# Reshaping an antibody Fv against ribosomal protein uS17

The target was small ribosomal subunit protein uS17 from Candidatus Levybacteria.

Target sequence: MDRREFWKMKKIFEGTVTSVKMQKTVVIEIVRKSPHPLYGKLLRRSKKVKADTGDLQLNVGDKVKILETRPISKEKHFRVIEVIK

Starting Fv, numbered sequentially along each chain: VH: DVQLQESGPSLVKPSQTLSLTCSVTGDTIKYKIWSWIRKFPGNRLEYMGYVDAGGNPYYNPSLKSRISITRDTSKNQYYLDLNSVTTEDTATYYCANFSLDYWGQGTLVTVSA VL: DIVLTQSPATLSVTPGNSVSLSCRASQSVSNYLHWYQQKSHESPRLLIKYASQLESGIPSRFRGRGRGTRFRLSINSVETEDFGMYFCQQSYYEQYTFGGGTKLEIK

Every structure and outcome here was computed rather than measured, with each effect judged by comparing how the predicted interfaces scored.

## The VH loops and VL CDR3

The first candidate paired VH I33N in CDR1 with VL Y93T in CDR3, and it underperformed the starting design in silico. VH I33 had rested against target I81 and E82, and VL Y93 against target M9 and K11. With smaller, polar side chains at both sites, the model could not place the binder reliably, perhaps because too much packing surface was gone.

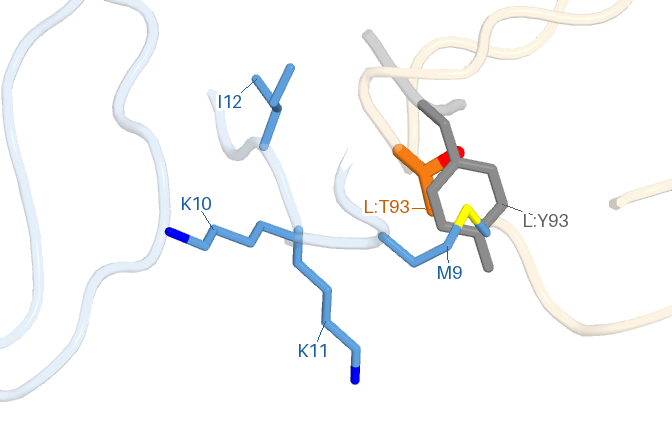
VL Y93T beside target M9, K10, K11 and I12, with the old side chain gray, the new one orange and target residues blue. The close-ups each come from a single predicted structure, whose polar contacts are dashed; the discussion ignores those that don't recur across predictions.

Computed binding went down with VH N56Q in CDR2 and VL Q95V in CDR3. The original residues had only grazed target R79 and M9, respectively, and such light contacts do not explain why no dependable complex emerged. The starting design remained the running best.

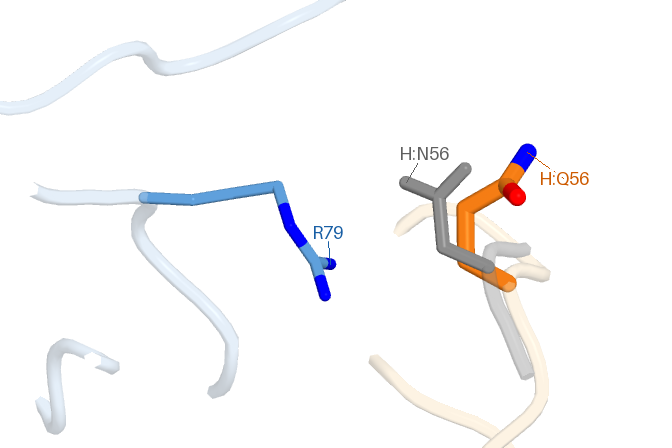
VH N56Q near target R79.

VH Y31G and VH I33L, both in CDR1, were together computed to be favorable and gave a new running best. Glycine gave up the tyrosine's packing on target L56 and its backbone hydrogen bond to target V83, while leucine stayed against target I81. VH K32 and A53 lost some packing, but VH Y58 gained a hydrogen bond to target R79 and VH F98 reached target I81. The interface seems to have resettled, though neither substitution can take the credit alone.

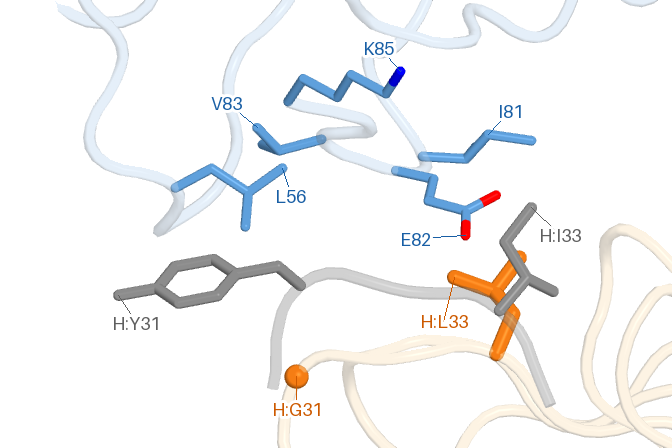
VH Y31G and I33L with target L56, I81, E82, V83 and K85.

Adding VH G54R in CDR2 and VH F98Y in CDR3 made the design far less likely to bind, by the model. VH G54 had no lasting contact, whereas VH F98 lay among target I12, K65 and I81. A hydroxyl may have been hard to fit into that largely nonpolar spot, but there was no trustworthy pose to check.

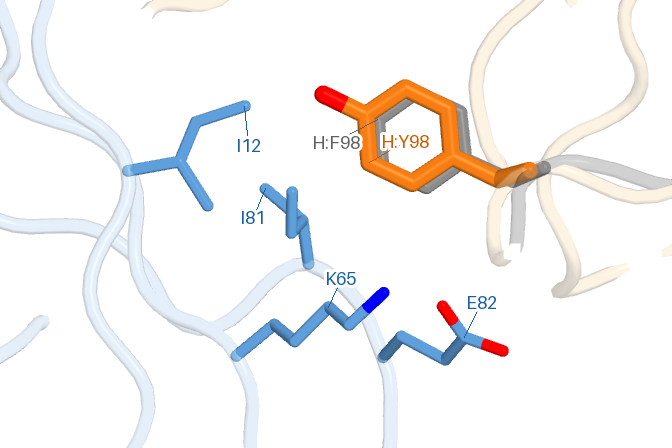
VH F98Y among target I12, K65, I81 and E82.

The CDR3 pair VL Y92F and VL Y93D was far inferior by the score. VL Y92 had packed against target K11 and F13 and formed a backbone hydrogen bond with target I12, all of which phenylalanine could in principle preserve. Aspartate, short and charged, is a poor stand-in for the VL Y93 ring against target M9 and K11. That makes it the likelier cause, although the new placement was too uncertain to tell.

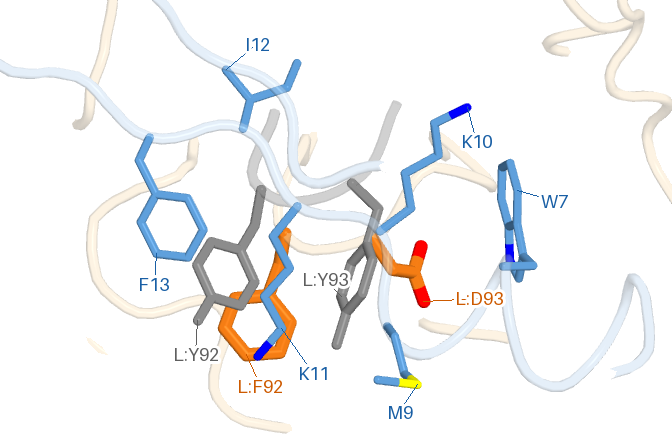
VL Y92F and Y93D alongside target W7 and M9 through F13.

## Around target R79, I81 and F13

VH L33I, a reversion, came with VH Y58D in CDR2, and computed binding fell sharply. VH L33 had packed on target I81, and VH Y58 had hydrogen-bonded to target R79. Aspartate might seem a natural partner for arginine, but its reach is much shorter than tyrosine's, and the model found no convincing arrangement.

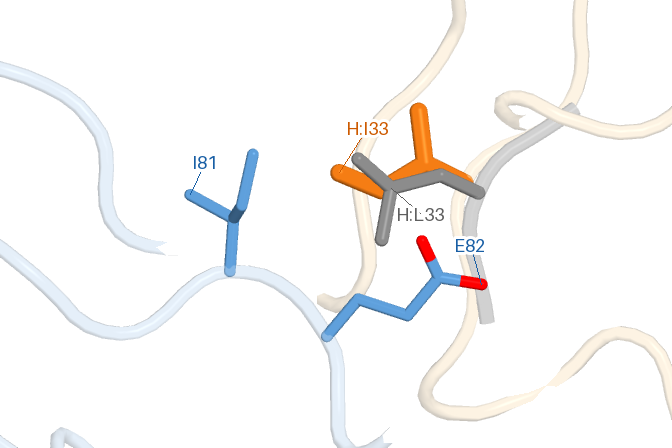
VH L33I, laid onto the earlier design's pose, beside target I81 and E82.

A candidate carrying VH Y58H and VL Y32W underperformed badly in silico. Besides replacing a hydrogen-bond partner of target R79, it altered the VL CDR1 tyrosine that leaned on target F13 and bonded to the backbone of target E14. Tryptophan is bulkier and lacks the hydroxyl, which may have contributed to the binder's uncertain placement.

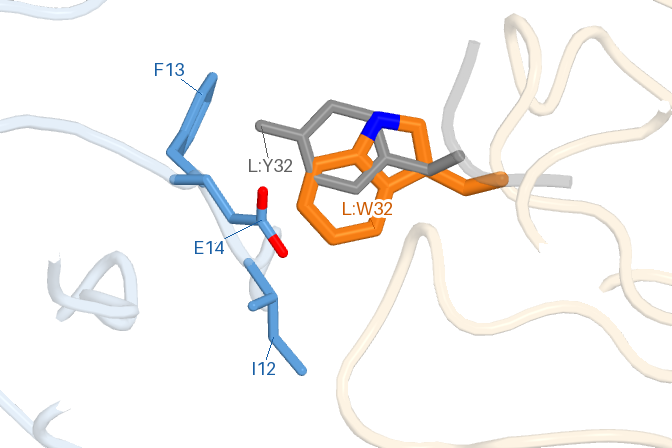
VL Y32W next to target I12, F13 and E14.

VH D52Q with VL E94V was computed to be strongly unfavorable. VH D52, in CDR2, only brushed target R79 at this stage, while VL E94, in CDR3, paired backbones with target K10 and packed on target L67. No reliable pose remained. Removing two negative charges plausibly suited this lysine- and arginine-rich surface poorly.

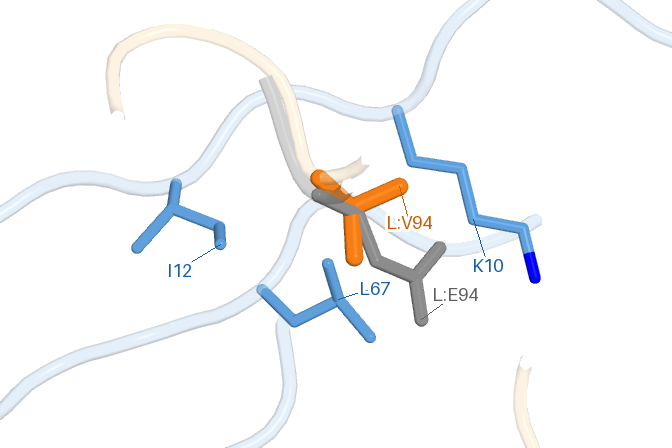
VL E94V with target K10, I12 and L67.

Computed binding went up with VH K32R and VL Y92L, and both joined the running best. Leucine kept the packing on target K11 and F13 and the backbone bond to target I12, so a ring appeared unnecessary there. VH K32 had lacked a stable contact, and its replacement sat near the similarly charged target K85, while VH Y58 lost its bond to target R79. These contacts do not account for the gain.

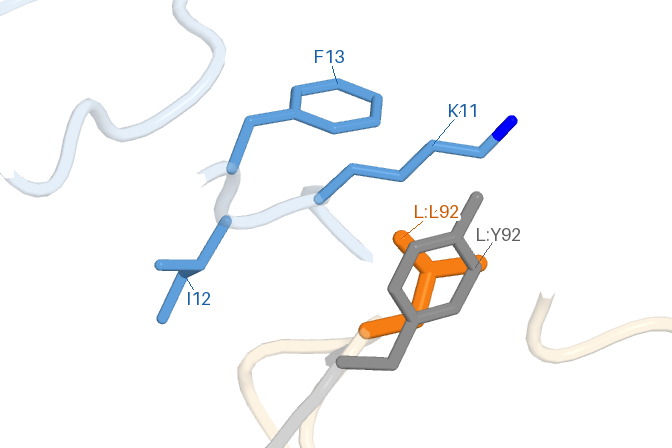
VL Y92L against target K11, I12 and F13.

On its own, VH Y50L in CDR2 left the design much less likely to bind, by the model. The tyrosine had made only glancing contact with target L67, yet without it the complex was poorly defined. Its ring may have supported neighboring binder loops, a role that target contacts would not reveal.

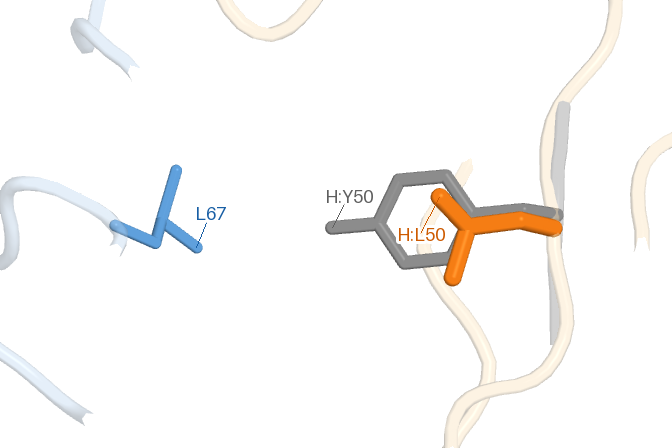
VH Y50L near target L67.

## Around target E14 and K65

VL Y50R in CDR2 and VL Y93L together proved inferior by the score. Arginine exchanged a hydrogen bond to target E14 for a salt bridge, and leucine still lay against target M9 and K11. VL Y32, E94 and Q95 gained packing, but VH L33 lost touch with target E82, as did VL I2 with target M9. An attractive-looking charge pair was not enough to improve the whole interface.

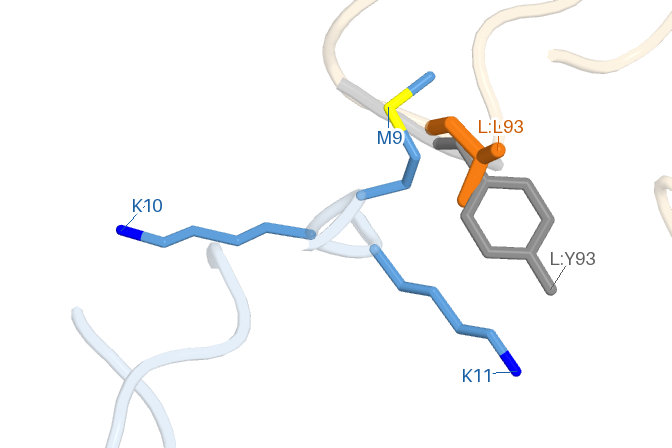
VL Y93L beside target M9, K10 and K11.

With VH L33E and VL Y32H, computed binding dropped steeply. Glutamate put a charge where leucine had packed against target I81 and E82, and the latter might repel it. Histidine may have been too short to reproduce the tyrosine's contacts with target F13 and the E14 backbone. Without a credible pose, both ideas remain inferences.

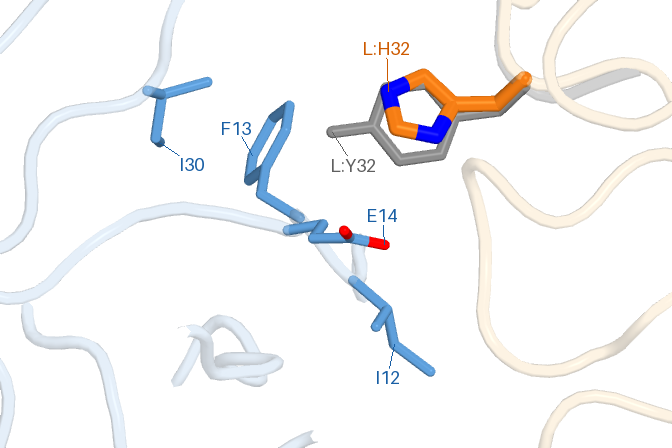
VL Y32H, laid onto the earlier design's pose, with target I12, F13, E14 and I30.

The single substitution VH F98G outperformed the running best in silico and was carried forward. The ring's packing on target I12, K65 and I81 gave way to a backbone hydrogen bond to K65. Elsewhere, VH G31 and R32 both gained hydrogen bonds to the backbone of target V83, and VH D52 packed against target I81. Removing bulk probably let the VH loops settle closer to that strand.

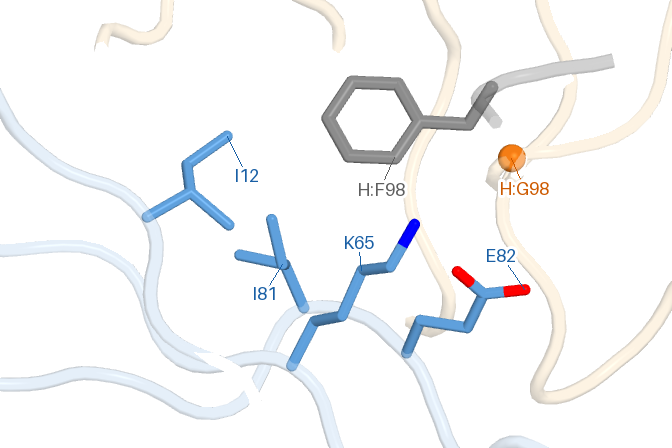
VH F98G among target I12, K65, I81 and E82.

## VL CDR3 and VH CDR2

Combining VH L33I with VL E94Y was computed to be highly unfavorable. Isoleucine retained leucine's contacts with target I81 and E82. Tyrosine kept the backbone bond to target K10 and packed on target W7, K10 and I12, but no longer on L67. Meanwhile, VH A53 gained packing on target I81, and VH D52 lost a salt bridge to target R79. These modest shifts only partly explain so large a drop.

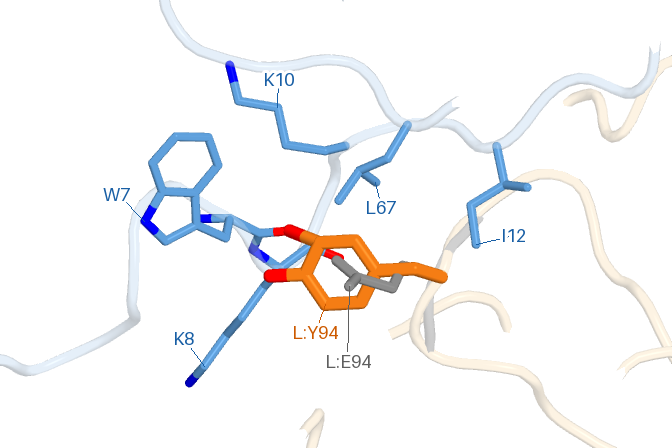
VL E94Y with target W7, K8, K10, I12 and L67.

VH N56D left computed binding essentially unchanged and was not kept. Where asparagine had skimmed target R79, aspartate formed a salt bridge with it. Such pairs often yield little when water already solvates both charges well, which may have been the case here.

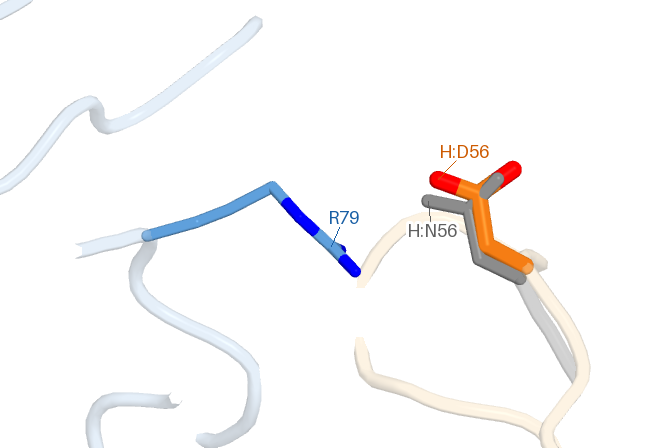
VH N56D beside target R79.

VH G54R plus VH N56E came out about level by the score, so the running best stood. Unlike glycine, arginine engaged the target, forming a salt bridge with target D52, bonding to the backbone of target D52 and V80, and packing on target L56 and R79. Its closeness to the positive charge of R79 may have offset those gains. The glutamate found no stable partner.

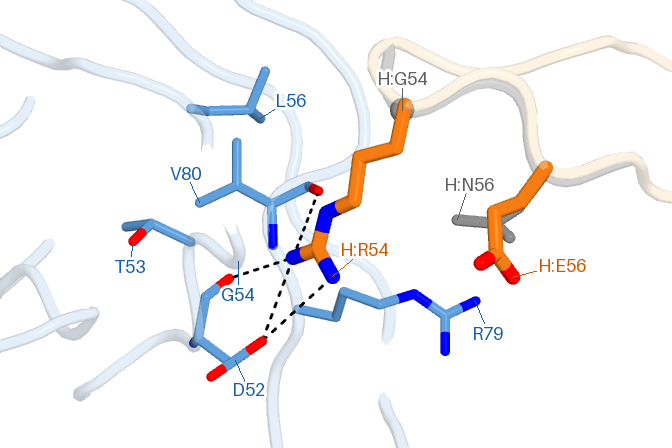
VH G54R and N56E with target D52, T53, G54, L56, R79 and V80.

Two tryptophans, VL Y32W and VL E94W, made a candidate that was greatly inferior by the score. VL W32 packed along target I12, F13 and E14 but lost the tyrosine's hydrogen bond. VL W94 held on to target K10 and L67 but not I12. Although VH A53 and Y58 gained packing, VH G98 and S99 lost their bonds to target K65, and VH D52 its bridge to target R79. The larger rings may have nudged the whole Fv out of position.

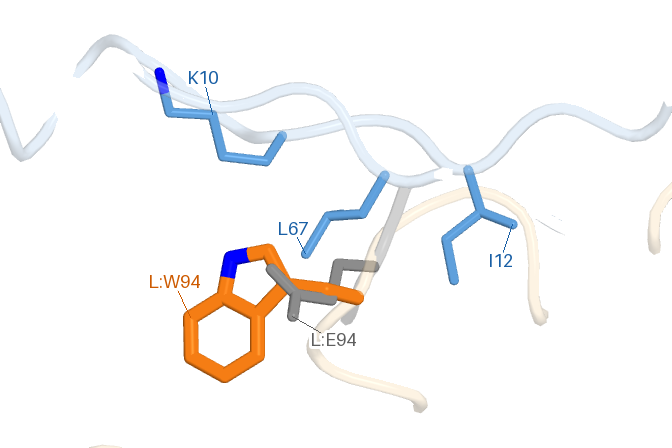
VL E94W against target K10, I12 and L67.

VH G54R with VL Q53T in CDR2 was computed to be roughly neutral and was not adopted. Arginine again bridged to target D52, bonded to the target V80 backbone and packed near target L56 and R79, while VH D52 lost its salt bridge to R79. Neither residue at VL 53 made lasting contact. Since VH G54R was tolerated in both these pairings, VH F98Y looks the likelier cause of their earlier joint loss, though the background differed.

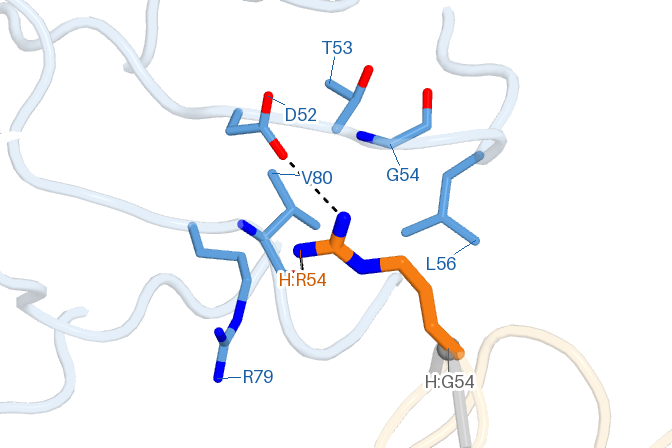
VH G54R beside target D52, T53, G54, L56, R79 and V80.

## The whole interface

The overall best design carried VH Y31G, K32R, I33L and F98G, together with VL Y92L. It far outperformed the start in silico, and its interface was predicted with moderate confidence.

Final sequences: VH: DVQLQESGPSLVKPSQTLSLTCSVTGDTIKGRLWSWIRKFPGNRLEYMGYVDAGGNPYYNPSLKSRISITRDTSKNQYYLDLNSVTTEDTATYYCANGSLDYWGQGTLVTVSA VL: DIVLTQSPATLSVTPGNSVSLSCRASQSVSNYLHWYQQKSHESPRLLIKYASQLESGIPSRFRGRGRGTRFRLSINSVETEDFGMYFCQQSLYEQYTFGGGTKLEIK

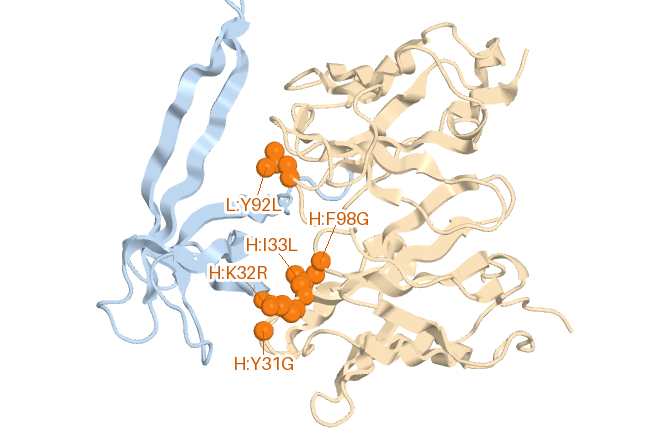
The final complex, with the target pale blue, the binder pale orange and side chains that differ from the start as orange spheres.

The predictions favor a binder that grips two stretches of uS17 through backbone hydrogen bonds and close packing. Along target M9 to E14, VL L92 and E94 supplied the backbone pairing, with tyrosines at VL 32, 50 and 93 packed around them. Leucine was enough at VL 92. Every candidate that replaced VL E94 or one of those tyrosines lost computed binding, although each carried a second substitution.

Along target R79 to K85, the model preferred glycine at VH 31, arginine at VH 32 reaching the target V83 backbone, and leucine at VH 33 against target I81, with VH A53 pairing backbones nearby. The clearest lessons came from single substitutions: the predictions favor glycine over phenylalanine at VH 98, beside target K65, and tyrosine over leucine at VH 50, despite its scant contact.

The paired results argue more tentatively against polar or acidic side chains at VH 33, tryptophan at VL 32 and large rings at VL 94. Extra salt bridges from VH 54 or 56 brought no predicted benefit, so this target appears to reward a close backbone fit more than added bulk or added charge pairs.